The target is a sensor histidine kinase from Bradyrhizobium, or possibly one domain of it. The site is a patch of beta strands and neighboring loops, and the binder is an antibody Fv.

Target sequence: MRPIAIRVSCDEIAVKSSQAASVGLIVNELVTNAFKYAFPEGRPGVVEVEVRKRNEKVVITVRDDGIGCPTEAKSGLGTRLINLMVAQMQGGMTRAPMAQGCEVKVVVVIES

Starting design: VH: QVQLQQSDAELVKPGASVKISCKASGYTFTKYLMHWAKQKPEQGLEWIGYIGPSNGDTKYNEKFKGKATLTADKSSSTAYMQLNSLTSEDSAVYFCKRNGPVHWGQGTTLTVSS VL: DIQMTQSPASLSVSVGETVTITCRASENINYFLAWYQQKQGKSPQLLVYAADILEDGVPSRFSGSGSGTQYSLKINSLQSEDFGSYYCQHDYGSPWTFGGGTRLEIK

Folding the sequences together gives this model.
């Protein structure tokens, strides 16, 4: 088995604890999805996580250098959970190809 | 110190082809997609397509399929766009653009003589 | 494909005025919208991303807003260096279409 490295860059975020927990769960599920799907057959790689807060929004970006974005939603329970949490926070999620791998972005609205 | 340096303005005849270059520096060329856009005077910007410099994968706006061909040379960190069968409708400024983080080239003016 | 309808196409205003430019998307783009400023003869420069987050170095007189299908860029207390063209672009998915642009001119 080859290692998968995680690199994290996060802003300081001052929000209600329930909202912080929701952001944390979204980040955790996005990273878990990258580990599950981006690096098949013991493929090594890197997952980069960025969390940026500006005013009443948090922008979460998870990038991998794996096999690319899924072409069809092979949704697991985690993907459906992410969509539900994001919708409850009046946000959205998109995927975009990288030159190698995939980038998932989530925007959610938080109370200040 | 990210830079996207595009080739000089071109003046060409109708029916000809042209190849516009975009040389990248200050970052890892193969990490990001290179996008291209067209801007005609008095008109907005149009997205042409992108190329993944690592593996050569491309995606095109349907409007530009057959008109534009995107390539990249990893060894020189340069992306290219070839435009074929030129007409006056192709006269425009063309930009290369890196996404995430955003950086634009300075633009290349193409004039197709009438 | 997602179409972006930007208005107004041009606007003649004086220094010190407040200006609002709008973009409407043909479908929900969930805040995935950027605003660019382009001065004559120059390449576009990013002002706002994610609908309302200012790019580093952009003056605070610029602000973005909106959700769903409707988005706006506001310039408070317009300065002489703010004249030029403005474009929105969604980044929700391919193709990444632009609005038609707004030319901001000195009255």
């Amino acid at each position: 088995m080859r290692p998968i490295a995680i690199r994290v860059s996060c802003d300081e975020i001052a929000v209600k604890s329930s909202q912080a927990a929701s952001v944390g769960l979204i980040v955790n599920e996005l990273v878990t999805n990258a580990f599950k799907y981006a690096f098949p057959e013991g493929r090594p790689g890197v997952v980069e996580v960025e969390v940026r807060k500006r005013n009443e929004k948090v922008v979460i970006t998870v990038r991998d250098d794996g096999i690319g974005c899924p072409t069809e939603a092979k949704s697991g329970l985690g993907t459906r959970l992410i969509n539900l949490m994001v919708a409850q926070m009046q946000g959205g999620m998109t995927r975009a190809p990288m030159a190698q791998g995939c980038e998932v972005k989530v925007v959610v609205v938080i109370e200040s | 110190q990210v830079q996207l340096q595009q080739s000089d303005a071109e003046l060409v005849k109708p029916g000809a082809s042209v190849k516009i270059s975009c040389k990248a520096s200050g970052y890892t060329f193969t990490k990001y997609l290179m996008h291209w856009a067209k801007q005609k005077p008095e008109q907005g910007l149009e997205w042409i397509g992108y190329i993944g410099p690592s593996n050569g994968d491309t995606k095109y706006n349907e409007k530009f399929k057959g008109k534009a061909t995107l390539t990249a040379d990893k060894s020189s960190s340069t992306a290219y766009m070839q435009l074929n069968s030129l007409t006056s409708e192709d006269s425009a400024v063309y930009f290369c653009k890196r996404n995430g983080p955003v950086h634009w080239g300075q633009g290349t003016t193409l004039t197709v003589s009438s | 494909d997602i179409q972006m309808t930007q208005s107004p196409a041009s606007l003649s205003v004086s220094v010190g005025e407040t200006v609002t430019i709008t973009c409407r998307a043909s479908e929900n783009i969930n805040y995935f919208l950027a605003w660019y400023q382009q001065k004559q003869g120059k390449s576009p420069q990013l002002l706002v991303y994610a609908a309302d987050i200012l790019e580093d170095g952009v003056p605070s007189r610029f602000s973005g807003s909106g959700s769903g299908t409707q988005y706006s860029l506001k310039i408070n207390s317009l300065q002489s260096e703010d004249f030029g063209s403005y474009y929105c672009q969604h980044d929700y998915g391919s193709p990444w279409t632009f609005g038609g642009g707004t030319r901001l001119e000195i009255k």

Binder residues are marked HC for the heavy chain or LC for the light chain, and numbering runs sequentially along each chain rather than following an antibody scheme. Every structure and every verdict on binding is computed, not measured.

At the start, LC Y31 and LC F32 lie against the target's strands, around V107 and V109, while LC Y92 meets target T94. HC L33 and HC Y50 rest on the target loop that runs from P97 to A99.

After the LC Y31W edit, does predicted binding go down? Yes, it goes down sharply. The tyrosine lies against target K57, V107 and V109 and hydrogen bonds to the backbone of target Q90. Tryptophan is larger and lacks the hydroxyl, which may matter in this setting, but the variant has no reliable modelled pose to confirm it. The starting design stays.

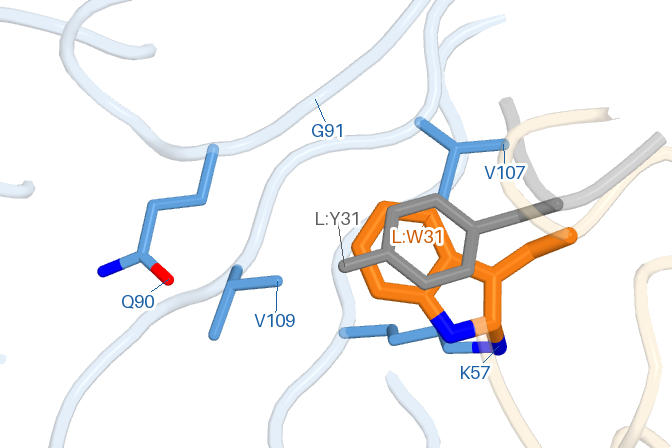
LC Y31W near target K57, Q90, V107 and V109, with the old side chain gray, the new one orange and target residues blue. In every panel, a dashed line is a polar contact in that particular model; some don't hold up in repeat predictions, and the text doesn't count them.

Consider HC K31R. Does it raise, lower or preserve predicted binding? It roughly preserves it, and the edit is not kept. The lysine forms a salt bridge with target E48. Arginine instead hydrogen bonds to the target backbone at D64 and Q100, leans on D65 and M98, and pairs its own backbone with that of A99. The new contacts apparently only make up for the lost one.

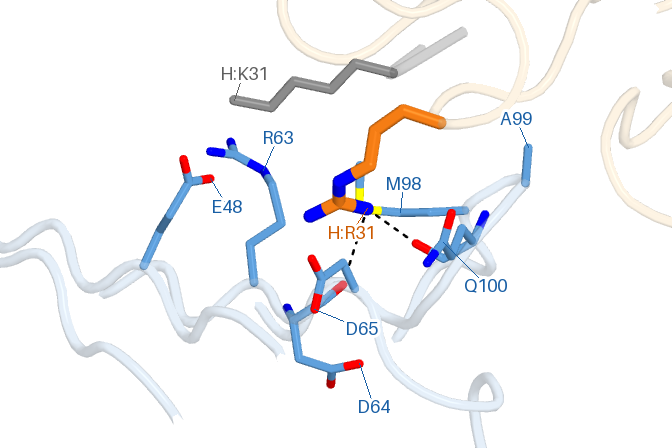
HC K31R among target E48, D64, D65, M98, A99 and Q100.

What happens to binding in the HC L33Y variant? It is predicted to fall, so leucine stays. Leucine fits against target P97, M98 and A99, a nonpolar stretch that suits an aliphatic side chain. With tyrosine the binder cannot be placed with confidence, perhaps because the long, rigid ring crowds the loop.

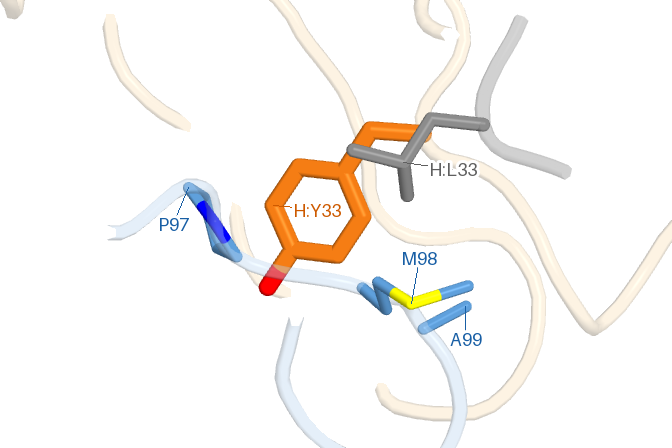
HC L33Y beside target P97, M98 and A99.

Is the joint effect of HC Y50E, LC A50G and LC Y92L on predicted affinity positive, negative or null? Strongly negative, and none is kept. Beforehand, HC Y50 rests on target P97, LC A50 grazes target K57 and V59, and LC Y92 meets target T94 through packing and a backbone hydrogen bond. No dependable pose remains. Losing two aromatic rings is a plausible cause, though the edits cannot be separated.

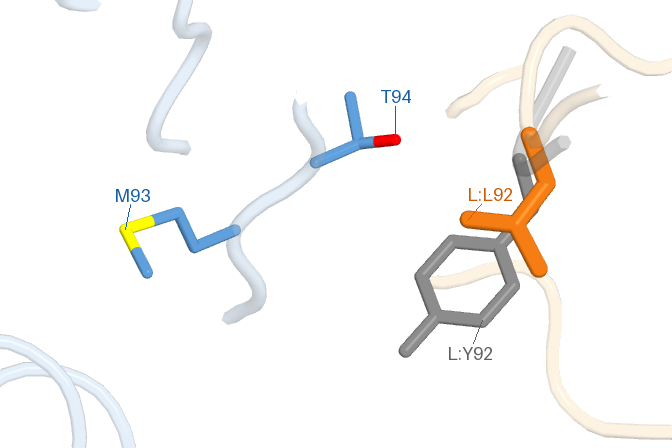
LC Y92L beside target M93 and T94.

With HC D57N, HC N99D and HC G100N, does predicted binding go down? No, it goes up, and all three carry forward in the best design so far. HC positions 57 and 99 have no stable target contact before or after. HC G100 grazes target R63, whereas the new asparagine grazes target E103. Elsewhere, LC W96 comes to rest on target P97. The edits may act indirectly by settling the binder's loops, but none can be credited alone.

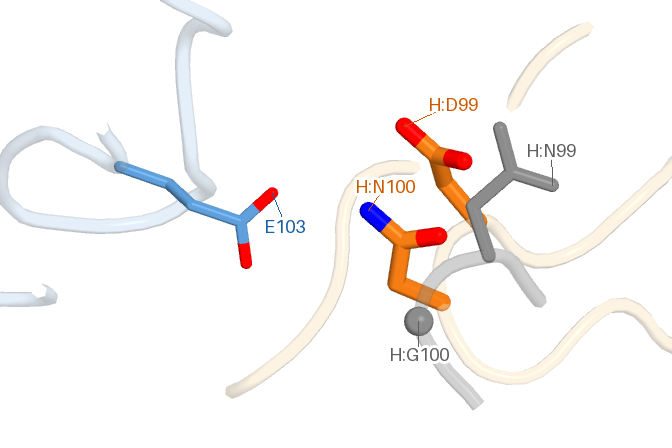
HC G100N and HC N99D with target E103.

Consider LC F32Q. Does it raise, lower or preserve modelled binding? It lowers it greatly, so phenylalanine stays. The ring covers target G92, M93, T94, K105 and V107, spanning neighboring strands. Glycine has no side chain and can leave room for a flat ring to lie close. Flexible, polar glutamine probably cannot fill that space, and its variant finds no convincing pose.

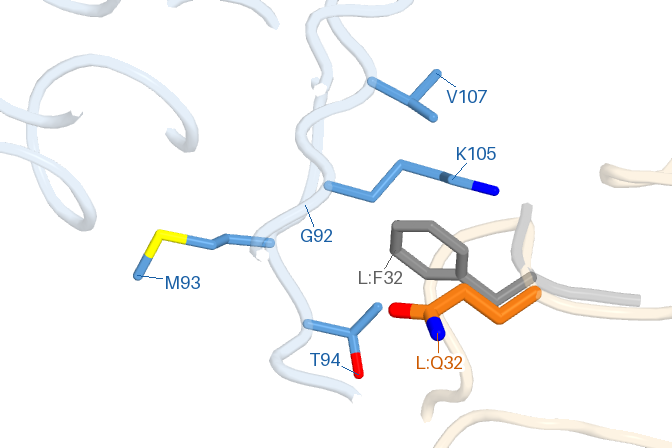
LC F32Q, laid onto the earlier pose, over target G92, M93, T94, K105 and V107.

What happens to binding with LC I29V, LC Y31W and LC Y92Q? It is predicted to rise, and this variant becomes the best design so far. LC position 29 makes no lasting target contact either way. LC W31 covers target K57, V107 and V109, as the tyrosine does. LC Q92 keeps the hydrogen bond from its backbone to target T94 and adds one from its side chain to the backbone of target M93. The tryptophan that fares badly alone in the starting design is thus tolerated in different company.

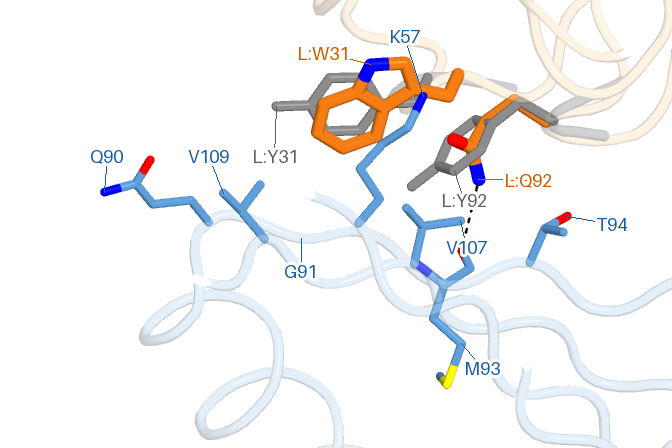
LC Y31W and LC Y92Q with target K57, M93, T94, V107 and V109.

Is the effect of LC Q92Y on computed affinity positive, negative or null? Negative, so glutamine stays. Tyrosine retains the backbone bond to target T94 but loses the bond to target M93, and new contacts between LC W31 and target Q90 and G91 do not compensate. This single reversal shows that the glutamine contributes, most likely because its amide can pair with the backbone of a target strand.

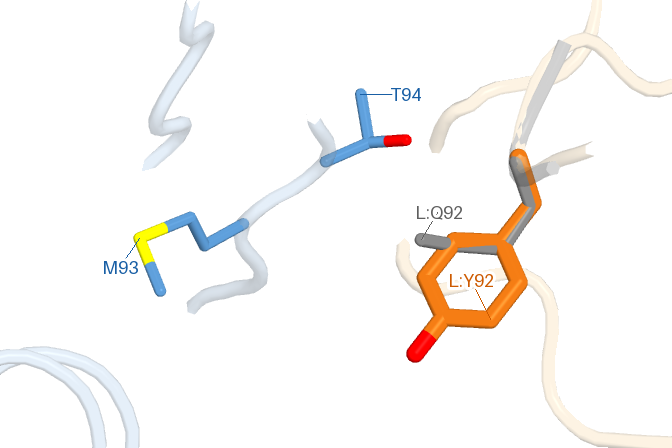
LC Q92Y beside target M93 and T94.

After LC I53T, does predicted binding fall? No, it rises, and the edit joins the best design so far. Isoleucine presses against target R54, while threonine only brushes it. The lighter contact does not itself explain the gain, although a small polar residue may sit more comfortably beside a charged arginine.

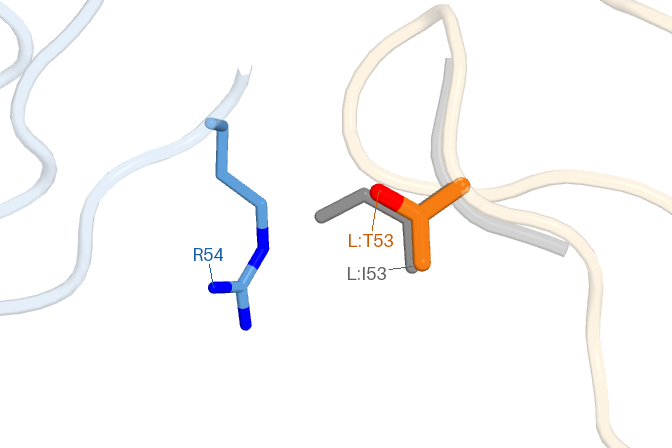
LC I53T next to target R54.

Consider LC N30V, LC D52E and LC D91R together. Do they raise, lower or preserve predicted binding? They lower it steeply and are dropped. LC N30 lies on target G92, LC D52 has a hydrogen bond to target N55 and a salt bridge to K57, and the backbone of LC D91 bonds to target T94. The variant's pose is too uncertain to read. A branched side chain, a longer acid or a reversed charge could each disturb this arrangement.

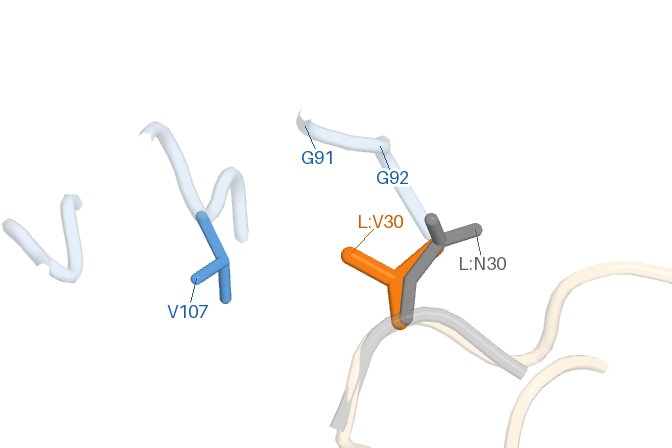
LC N30V near target G91, G92 and V107.

What happens to binding with HC L33N, LC W31Y and LC Q92K? It is expected to drop a long way, and the variant is set aside. HC N33 hydrogen bonds to the target backbone at P97 and A99 but gives up leucine's packing against P97. LC Y31 covers the same residues as tryptophan, and LC K92 loses the bond to target M93. Elsewhere, LC D91 loses its bond to target T94, while HC N100 gains one to target E103 and LC T53 settles against target R54. The new polar contacts seem a poor exchange for those lost.

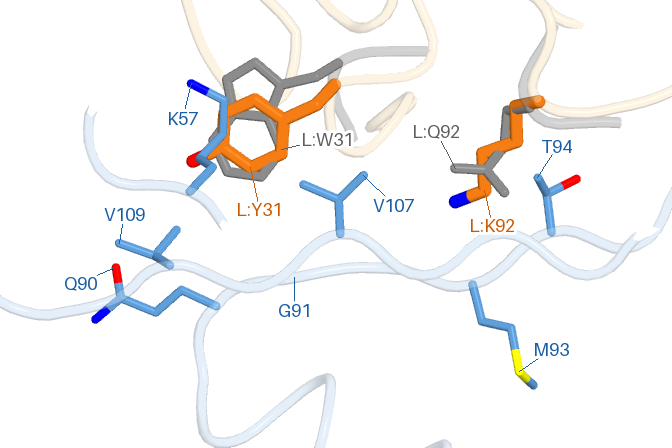
LC W31Y and LC Q92K with target K57, M93, T94, V107 and V109.

Is the effect of HC Y50R, LC N30P and LC D52E on predicted affinity positive, negative or null? Heavily negative, so nothing changes. The original residues meet the target at P97, at G92, and at N55 and K57, respectively, and their replacements yield no trustworthy pose. Arginine puts a charge in place of a ring, proline restricts the backbone and glutamate lengthens the acid, and any of these might be responsible.

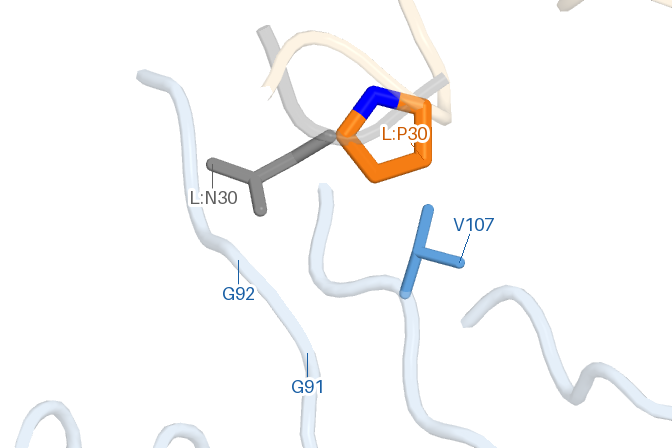
LC N30P, laid onto the earlier pose, near target G91, G92 and V107.

After HC L33I, HC D99H and LC D52G, does modelled binding weaken? Yes, by a wide margin, and the edits are discarded. Beforehand, HC L33 sits on the target's P97 loop, HC D99 just reaches that proline, and LC D52 holds target N55 and K57. The new contacts cannot be read reliably. Glycine cannot form the salt bridge, and isoleucine's different branching may also fit the loop less well.

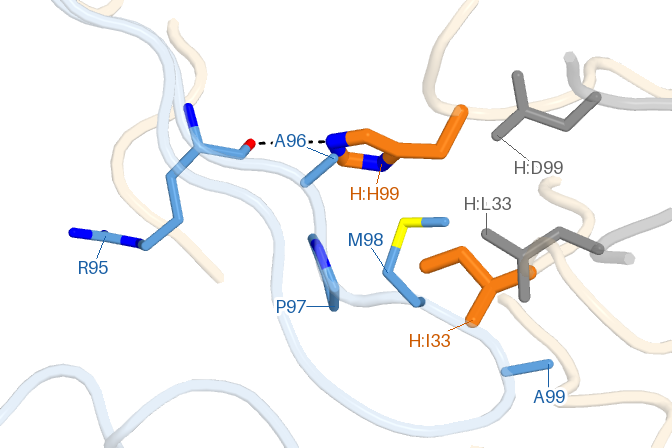
HC L33I and HC D99H along target R95 to A99.

Consider HC K31R, LC N30G and LC F32L. Do they raise, lower or preserve predicted binding? They lower it severely, and none is kept. In the best design so far, HC K31 only skims target A99, while LC N30 and LC F32 both cover target G92. The variant has no settled pose. Since HC K31R alone is about neutral in the starting design, suspicion falls on the smaller light chain residues.

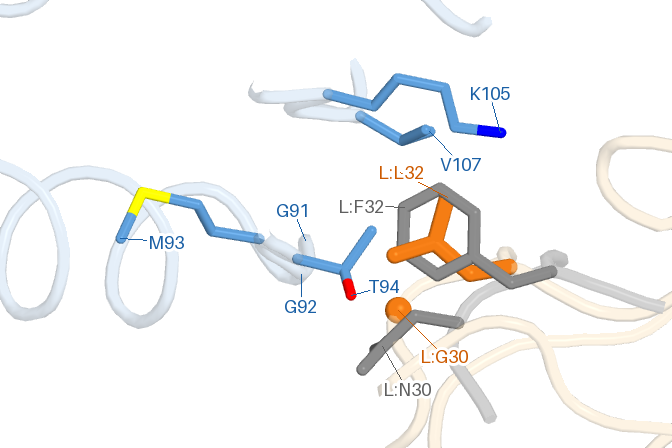
LC F32L and LC N30G over target G92, M93, T94, K105 and V107.

What happens to binding with HC T30L, HC Y50I and LC F32I? The prediction is a large fall, and the best design so far stands. HC T30 hardly reaches target A99, but the other two edits remove the rings on target P97 and on the strands around target G92. No credible pose emerges, which suggests that being hydrophobic may not be enough without a flat shape.

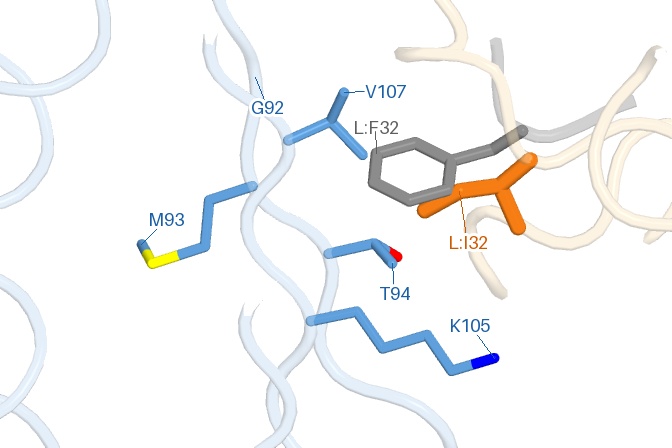
LC F32I, laid onto the earlier pose, over target G92, M93, T94, K105 and V107.

Is the effect of HC L33F on computed affinity positive, negative or null? Strongly negative, so leucine stays. Its fit against target P97, M98 and A99 gives way to an uncertain pose. Both phenylalanine and tyrosine lose here, which points to the ring's bulk or shape rather than to tyrosine's hydroxyl.

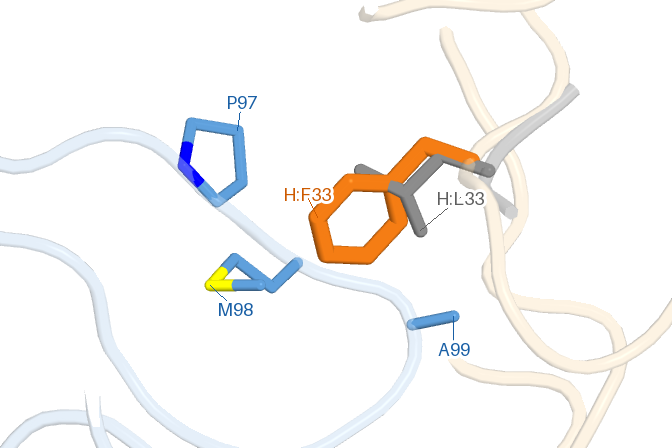
HC L33F, laid onto the earlier pose, beside target P97, M98 and A99.

With HC L33F, HC Y50D and LC G93P, does predicted binding go down? Yes, far down, and the variant is rejected. The binder takes a different pose. HC F33 lies on target E50, T61 and R63 instead of the P97 loop, and HC D50 trades the ring contact on target P97 for a salt bridge with R63. LC P93 brushes target T94, as glycine does, and also R95. These new contacts apparently fail to replace the original fit.

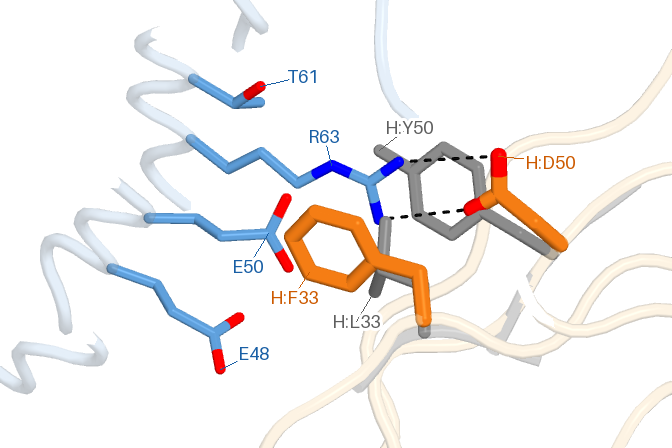
HC L33F and HC Y50D near target E48, E50, T61 and R63, with the old binder laid onto the new pose.

Consider LC N30D, LC W31Q and LC F32M. Do they raise, lower or preserve predicted binding? They lower it greatly and are not kept. The original trio covers the target's strands, including K57, G92 to T94, V107 and V109, whereas the variant cannot be placed with any assurance. Replacing both rings with flexible side chains probably removes much of that cover, and the added charge may also contribute.

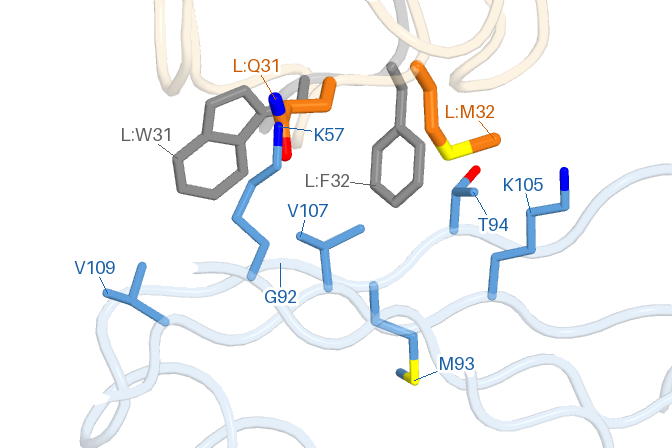
LC F32M and LC W31Q, laid onto the earlier pose, with target K57, G92, T94, V107 and V109.

The best design overall carries HC D57N, N99D and G100N together with LC I29V, Y31W, I53T and Y92Q. It is predicted to bind far better than the start, and its interface is modelled with confidence.

Final design: VH: QVQLQQSDAELVKPGASVKISCKASGYTFTKYLMHWAKQKPEQGLEWIGYIGPSNGNTKYNEKFKGKATLTADKSSSTAYMQLNSLTSEDSAVYFCKRDNPVHWGQGTTLTVSS VL: DIQMTQSPASLSVSVGETVTITCRASENVNWFLAWYQQKQGKSPQLLVYAADTLEDGVPSRFSGSGSGTQYSLKINSLQSEDFGSYYCQHDQGSPWTFGGGTRLEIK

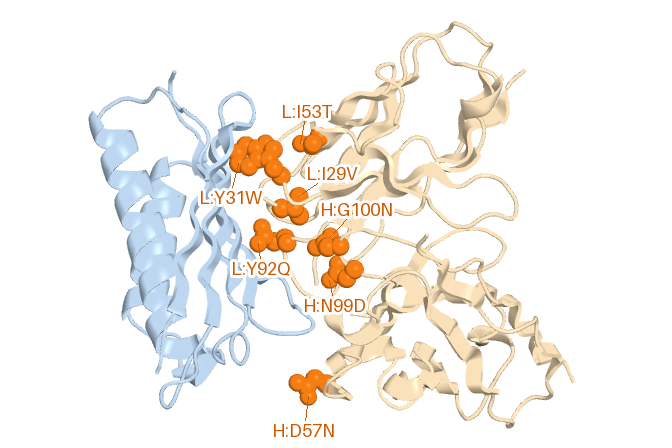
The whole final complex, with the target pale blue, the binder pale orange and side chains that differ from the start as orange spheres.

On the target's strands, the predictions favor aromatic cover: phenylalanine at LC 32 over target G92 and its neighbors, and a ring at LC 31 over target K57, V107 and V109, where tryptophan's success depends on the accompanying edits. Around these rings they favor polar residues. Glutamine at LC 92 bonds to the target's M93 backbone, and threonine does better than isoleucine at LC 53. LC N30, LC D91 and the salt-bridging LC D52 look worth keeping, though they are only ever changed alongside other residues.

On the target's P97 loop, the predictions favor leucine at HC 33, with the rings of HC Y50 and LC W96 against the proline. The edits at HC 57, 99 and 100 help as a group despite little direct contact. The predictions argue against a ring at HC 33, against removing the rings at LC 32 or, less certainly, HC 50, and against trading established packing for new hydrogen bonds or salt bridges.